The target is the dimethylamine monooxygenase subunit DmmA-like C-terminal domain-containing protein from Bacillales.

Target sequence: MVYNSPVLFDQSETIVEKFTVRQDRRKLLIISAEPKEAETIQSFIYEINGQKEYERIELNDEFQLKNVIEVLERQKMGTQLYISAKWDDAVTIFTAAISAGFSEDEIQTIISGKKKRNVYCIKCFHLQEVEAEETDTICHHCQISLEIGPFFSKERKGYIGYPYNPAFVLSK

Starting minibinder sequence: NSLERIGRIIAEVLPKIIKRLRESGRLGDITPKEMKQLIREELANYTSDEDEKNNMEKQIREILSRIILQ

Predicted structure:
Amino acid sequence: MVYNSPVLFDQSETIVEKFTVRQDRRKLLIISAEPKEAETIQSFIYEINGQKEYERIELNDEFQLKNVIEVLERQKMGTQLYISAKWDDAVTIFTAAISAGFSEDEIQTIISGKKKRNVYCIKCFHLQEVEAEETDTICHHCQISLEIGPFFSKERKGYIGYPYNPAFVLSK
Amino acid sequence: NSLERIGRIIAEVLPKIIKRLRESGRLGDITPKEMKQLIREELANYTSDEDEKNNMEKQIREILSRIILQ
Repeated sequence: MVYNSPVLFDQSETIVEKFTVRQDRRKLLIISAEPKEAETIQSFIYEINGQKEYERIELNDEFQLKNVIEVLERQKMGTQLYISAKWDDAVTIFTAAISAGFSEDEIQTIISGKKKRNVYCIKCFHLQEVEAEETDTICHHCQISLEIGPFFSKERKGYIGYPYNPAFVLSK
Repeated sequence: NSLERIGRIIAEVLPKIIKRLRESGRLGDITPKEMKQLIREELANYTSDEDEKNNMEKQIREILSRIILQ
């Protein structure tokens, strides 16, 4: 129970720069959560070229994340999941897939837009997301300035944010 | 050695899972969640170590996926 085998999406090997067709899968399930991803998804579907059974789901006003959860719960073993979405939607779909029993080896994700990472405030223990390329942030809970260190803590589930004085840095 | 132990457990568990799936008529129809539960139920007889179960489950899923593909 305590060991929630939680899959740390920002540290997972499921995030890729390009989709790879898994020939050893029975079915490909493709979920796109943003219209601009359609170009990437259309290119990938064209590459598949009718070689594999596939199902494509595009999230919009009529087909929402709760419907995706239901679809994921009904898949059979041998389904490969492909996710194309912005960070928040990708995390939600990924989490639903893990809850539905998919393994990380059965998921590939392309992030549209900015990737994020978790930062742990060493002062107040708050965990928050920041854009992956940010080197500092303000803790949303205690409002101190944090410098994001290079060490990822599996125990704290994030990079350690250390207090610092931004006025000193800016004065140069 | 741990690799040899893991191989022995998988060799013992895999036929049991295949037998259960055939007897239930579910070999080609099982969901990812049902498969995960079935594998972990059988592995619980051999280890309580969660990391070890995760490693063995991954290997067993890979083999079963290929069997189910055909």

All structures and shifts in binding described here were computed, and none was checked by experiment.

## Trial 1: Lys33Leu/Arg61Gln

Lys33Leu/Arg61Gln reduced predicted binding, so the starting design remained the incumbent. Lys33, in the binder's second helix, had formed a salt bridge with target Glu73 and a backbone hydrogen bond with target Ala100. Arg61, in its third helix, had lain against target Met77, hydrogen-bonded to the target's Gly101 backbone and paired with target Glu106. The variant could not be placed reliably. Losing two salt bridges is a plausible cause, though neither change was isolated.

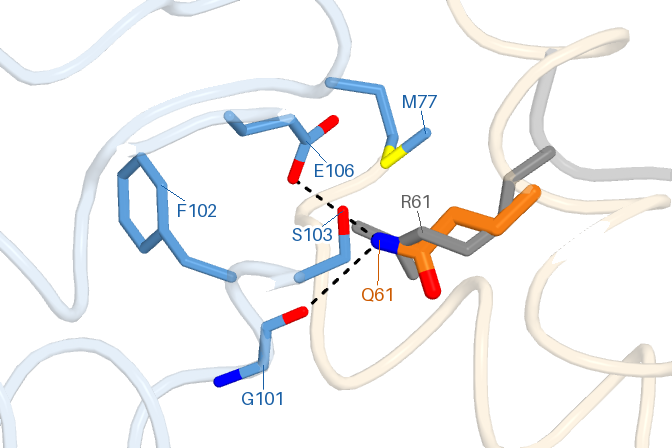
Arg61Gln is shown with the old side chain in gray, the new one in orange, and target residues including Met77, Gly101 and Glu106 in blue. In every panel, a dashed line is a polar contact in that particular model; a bond that most other predictions lack is treated as absent in the text.

## Trial 2: Pro32Leu

Pro32Leu underperformed the incumbent in silico and was dropped. The proline, in the second helix, had nestled against target Lys76, Met77, Gly101 and Phe102. Leucine kept those neighbours and added a backbone hydrogen bond to target Gln75, but the binder shifted and its Ile30 lost its packing against target Met77. The extra hydrophobic bulk apparently did not repay that rearrangement.

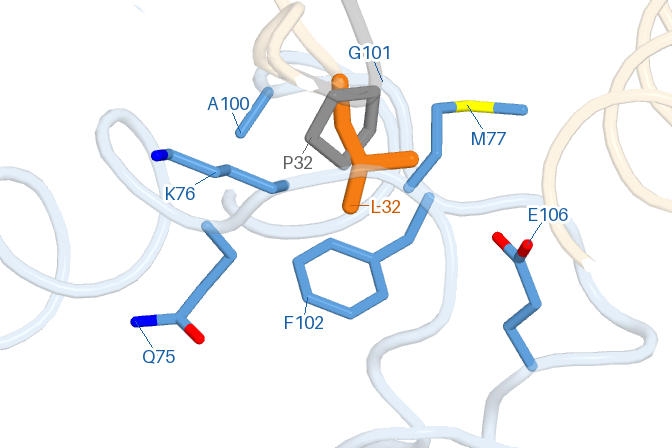
Pro32Leu is shown among target Gln75, Lys76, Met77, Gly101 and Phe102.

## Trial 3: Asp29Tyr/Glu62Ala

With Asp29Tyr/Glu62Ala, predicted binding was essentially unchanged, and the incumbent stayed. Binder loop residue Asp29 had formed a salt bridge with target Lys76, which tyrosine only grazed. In the third helix, alanine removed a negative charge close to target Asp24 and Asp105. A loss and a gain may have cancelled, or both may have mattered little.

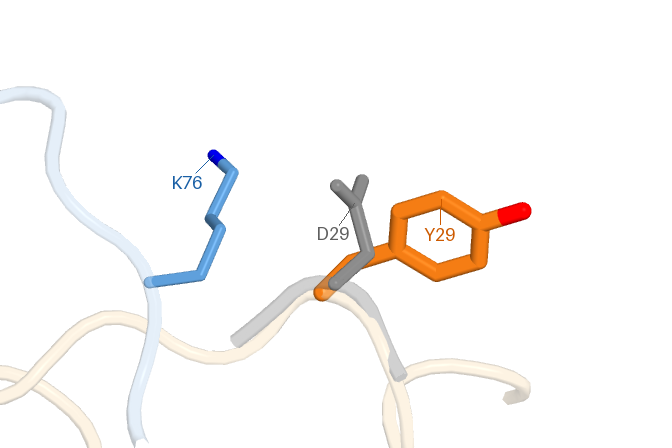
Asp29Tyr is shown beside target Lys76.

## Trial 4: Lys58Gly/Leu69Glu

Predicted affinity was lower for Lys58Gly/Leu69Glu, which was discarded. In the binder's third helix, Lys58 had paired with target Asp105, and Leu69 had rested against target Asp24 and Arg26. No dependable arrangement emerged for the variant. Glycine removes the charge and tends to loosen helices, while glutamate puts an acid near target Asp24, so either could have contributed.

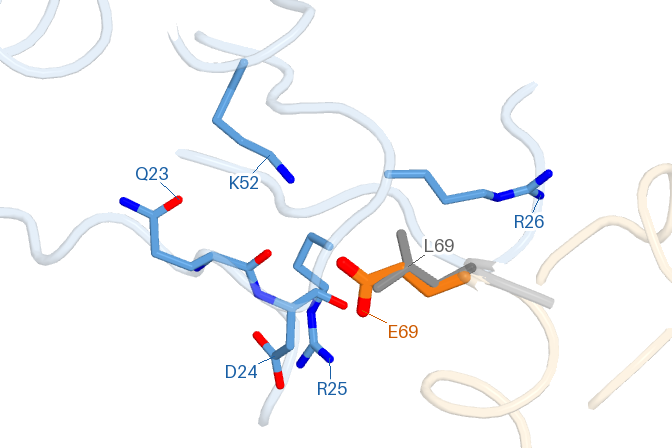
Leu69Glu is shown with target Asp24, Arg25 and Arg26.

## Trial 5: Leu69Val

Leu69Val left predicted binding about the same and was not kept. Where leucine had contacted target Asp24 and Arg26, valine lay against target Arg25 and Arg26. A smaller hydrophobic side chain seemed sufficient for this loop, whose arginines offer aliphatic stems as well as charged tips.

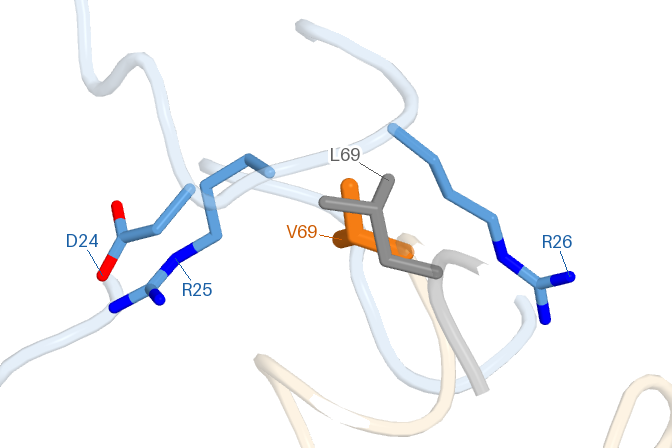
Leu69Val is shown next to target Asp24, Arg25 and Arg26.

## Trial 6: Ile30Val/Arg61Lys

Ile30Val/Arg61Lys lowered predicted affinity, leaving the incumbent in place. Binder loop residue Ile30 had held target Met77 through both packing and a backbone hydrogen bond. The new complex was too uncertain to interpret. Valine offers less hydrophobic surface, and lysine keeps the charge of binder Arg61 but lacks its flat, multiply hydrogen-bonding head. Either difference might have mattered.

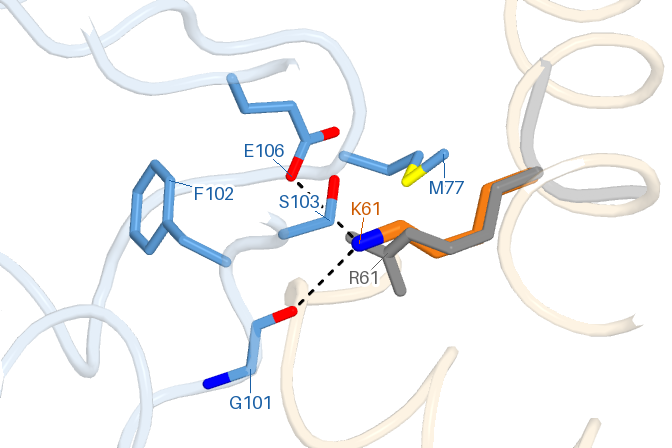
Arg61Lys is shown with target Met77, Gly101, Ser103 and Glu106.

## Trial 7: Ile30Trp/Ile68Glu

The pair Ile30Trp/Ile68Glu underperformed in silico and was set aside. Binder Ile30 had sat against target Met77, while Ile68, in the third helix, had only brushed target Arg26 and Met77. Tryptophan may have crowded the methionine, or glutamate may have suited it poorly as a neighbour, but there was no trustworthy structure to settle this.

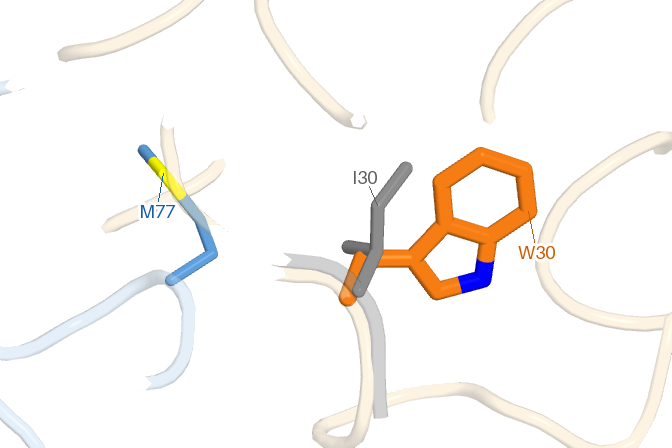
Ile30Trp is shown beside target Met77.

## Trial 8: Asp51Met

Asp51Met made no appreciable difference to predicted binding and was not carried forward. Neither side chain at this third-helix position made lasting contact with the target, which probably explains the indifference.

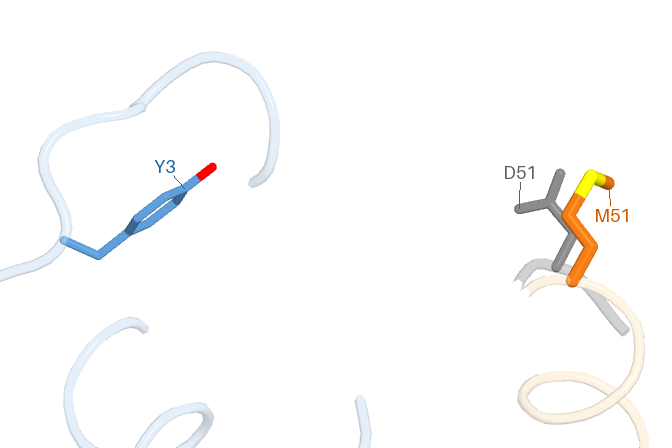
Asp51Met is shown with target Tyr3.

## Trial 9: Lys58Tyr/Arg61Lys

Lys58Tyr/Arg61Lys reduced predicted binding, and the incumbent stood. The changes removed the salt-bridge partner of target Asp105 and altered that of target Glu106, and the resulting binding mode was unclear. Lysine at binder position 61 had now appeared in two unfavorable pairs, which cast suspicion on it without isolating its effect.

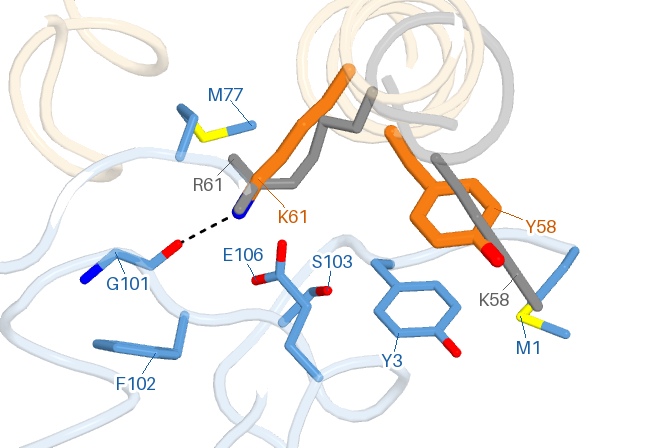
Arg61Lys and Lys58Tyr are shown with target residues including Tyr3, Met77 and Glu106.

## Trial 10: Asp29Asn/Arg61Tyr

Asp29Asn/Arg61Tyr roughly matched the incumbent in silico and did not replace it. Both salt bridges became hydrogen bonds, from asparagine to target Lys76 and from tyrosine to target Glu106. The tyrosine also lay against target Met77 and Ser103, and binder Lys36 gained hydrogen bonds to the target's Ser103 and Gly101 backbone. This suggested that binder position 61 could do without a positive charge if packing and hydrogen bonding were preserved.

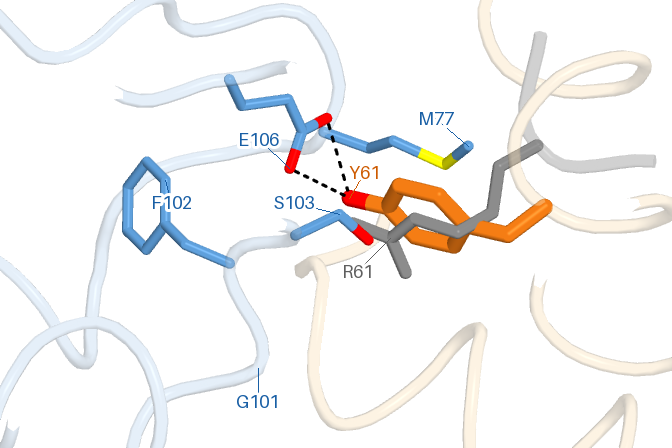
Arg61Tyr is shown near target Met77, Ser103 and Glu106.

## Trial 11: Pro32Lys

Pro32Lys improved predicted binding and became the incumbent. Lysine kept the proline's packing partners and, like leucine, added a backbone hydrogen bond to target Gln75. It also reached the backbone of target Thr79 with a hydrogen bond and formed a salt bridge with target Glu106.

The binder shifted, bringing its Thr31 against target Arg74, its Lys33 against target Glu73 and its Lys36 into a hydrogen bond with the target's Ile98 backbone. Binder Ile30 and Arg61 lost their packing against target Met77, and Arg61 gave up its salt bridge. Since leucine had also moved the binder and engaged target Gln75, the likely advantage was lysine's charged tip at the end of a long aliphatic stem.

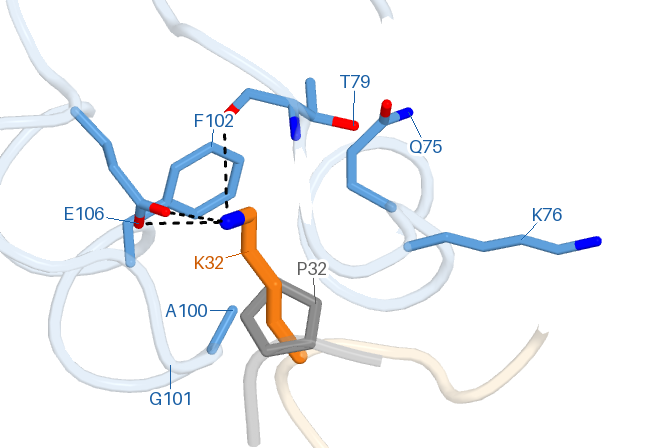
Pro32Lys is shown among target Gln75, Lys76, Thr79, Phe102 and Glu106.

## Trial 12: Gly28Gln/Arg61His

Adding Gly28Gln/Arg61His gave higher predicted affinity, and both changes were kept. In the binder loop, Gly28 had hydrogen-bonded to target Arg26 through its backbone, and glutamine bonded to the same residue. The incumbent's Arg61 had been bonding to the target's Ser103 and Gly101 backbone. Histidine instead restored packing against target Met77 and hydrogen-bonded to target Glu106, although binder Lys36 lost its bond to target Ile98. A compact, mostly neutral ring may suit a site where binder Lys32 already supplies the charge, but the credit belongs to the pair.

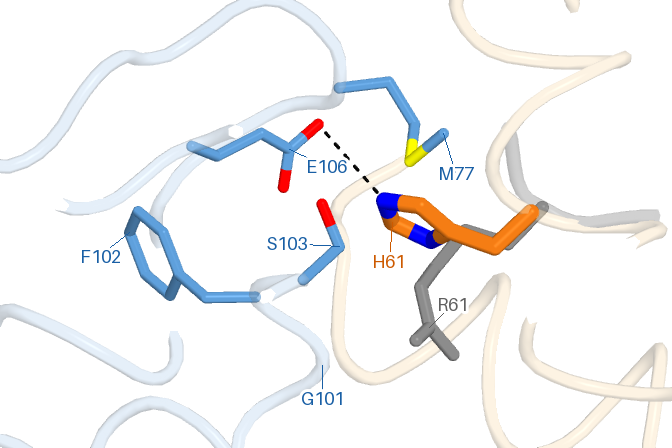
Arg61His is shown with target Met77, Gly101, Ser103 and Glu106.

## Trial 13: Asp29Thr

After Asp29Thr, predicted binding was effectively unchanged, so aspartate stayed. Threonine gave up the salt bridge to target Lys76 and scarcely reached that residue. Together with the earlier tyrosine and asparagine variants, this single change implied that the bridge contributed little.

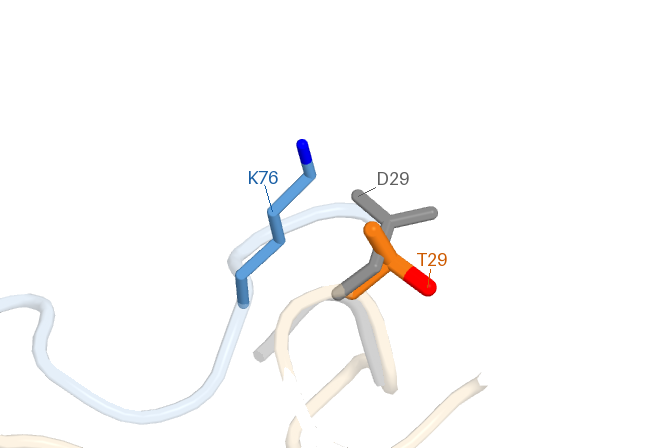
Asp29Thr is shown next to target Lys76.

## Trial 14: Glu62Lys/Ser65Leu

Glu62Lys/Ser65Leu outperformed the incumbent in silico and took its place. In the third helix, Ser65 had only skimmed target Met77 and Glu106, whereas leucine settled against both. Neither glutamate nor lysine at binder position 62 held a persistent contact, and binder Leu69 lost touch with target Gly78. Better coverage of the methionine is the most visible explanation, though the charge reversal could have helped at longer range near the target's acidic residues.

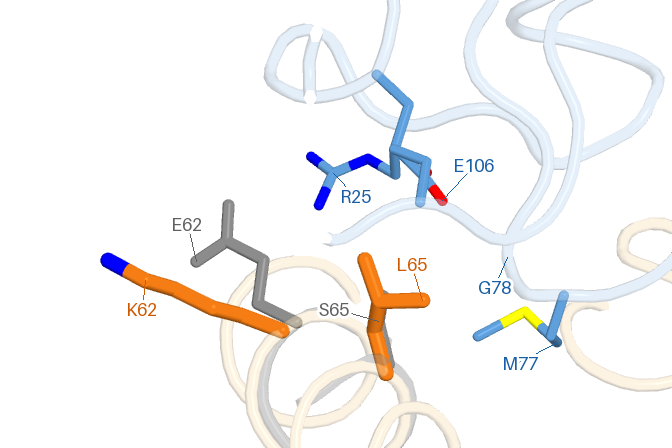
Ser65Leu and Glu62Lys are shown with target Arg25, Met77, Gly78 and Glu106.

## Trial 15: Leu69Asn

Leu69Asn sharply reduced predicted binding and was rejected. Leucine had lain along target Asp24, Arg25 and Arg26, while asparagine made only a hydrogen bond to the backbone of that aspartate. Given the earlier tolerance of valine, this position appeared to need nonpolar packing, for which a polar contact was a poor substitute.

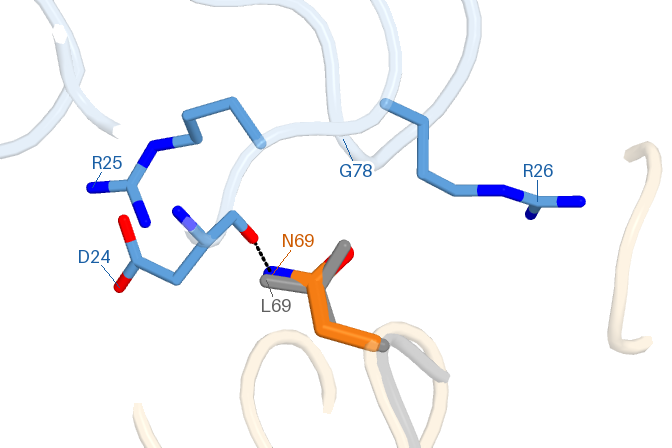
Leu69Asn is shown beside target Asp24, Arg25, Arg26 and Gly78.

## The final design

The best design came from trial 14 and carried Gly28Gln/Pro32Lys/Arg61His/Glu62Lys/Ser65Leu. Its predicted binding was greatly improved over the start, and its interface was modelled with confidence.

Final sequence: NSLERIGRIIAEVLPKIIKRLRESGRLQDITKKEMKQLIREELANYTSDEDEKNNMEKQIHKILLRIILQ

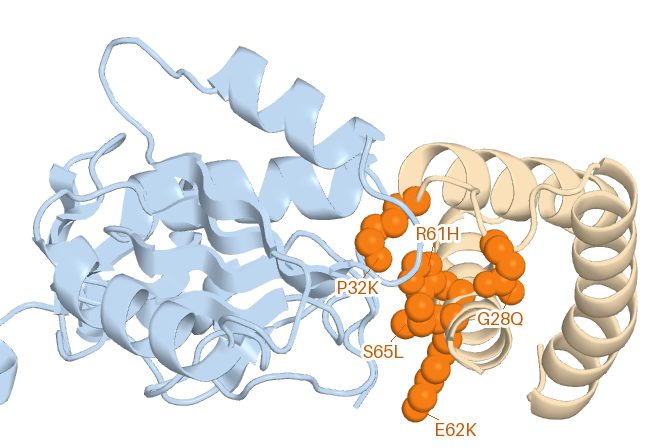
The whole final complex is shown with the target in pale blue, the binder in pale orange and the side chains that differ from the start as orange spheres.

## What this target wants from a binder

The predictions favor a binder that surrounds target Met77 with nonpolar surface while giving target Glu106 polar partners. The clearest case is lysine at binder position 32, whose stem packs while its tip reaches target Thr79 and Glu106. A hydrogen-bonding ring such as histidine at binder position 61 and leucine at 65 complete that patch, although each was introduced alongside another change.

Around this core, the favored design retains backbone hydrogen bonds from binder Ile30 to target Met77 and from binder Lys33 to target Ala100, with that lysine also pairing with target Glu73. Binder Met35 and Ile68 add cover for the target methionine. The target loop from Asp24 to Arg26 is met by a hydrogen bond from binder Gln28 and an aliphatic side chain at binder position 69. Binder positions 29 and 51 appear permissive.

The predictions argue most strongly against a polar replacement at binder position 69, and also against leucine at 32. With less certainty, because those changes came in pairs, they discourage lysine or glutamine at 61 and replacing the binder's Ile30, Lys33, Lys58 or Ile68.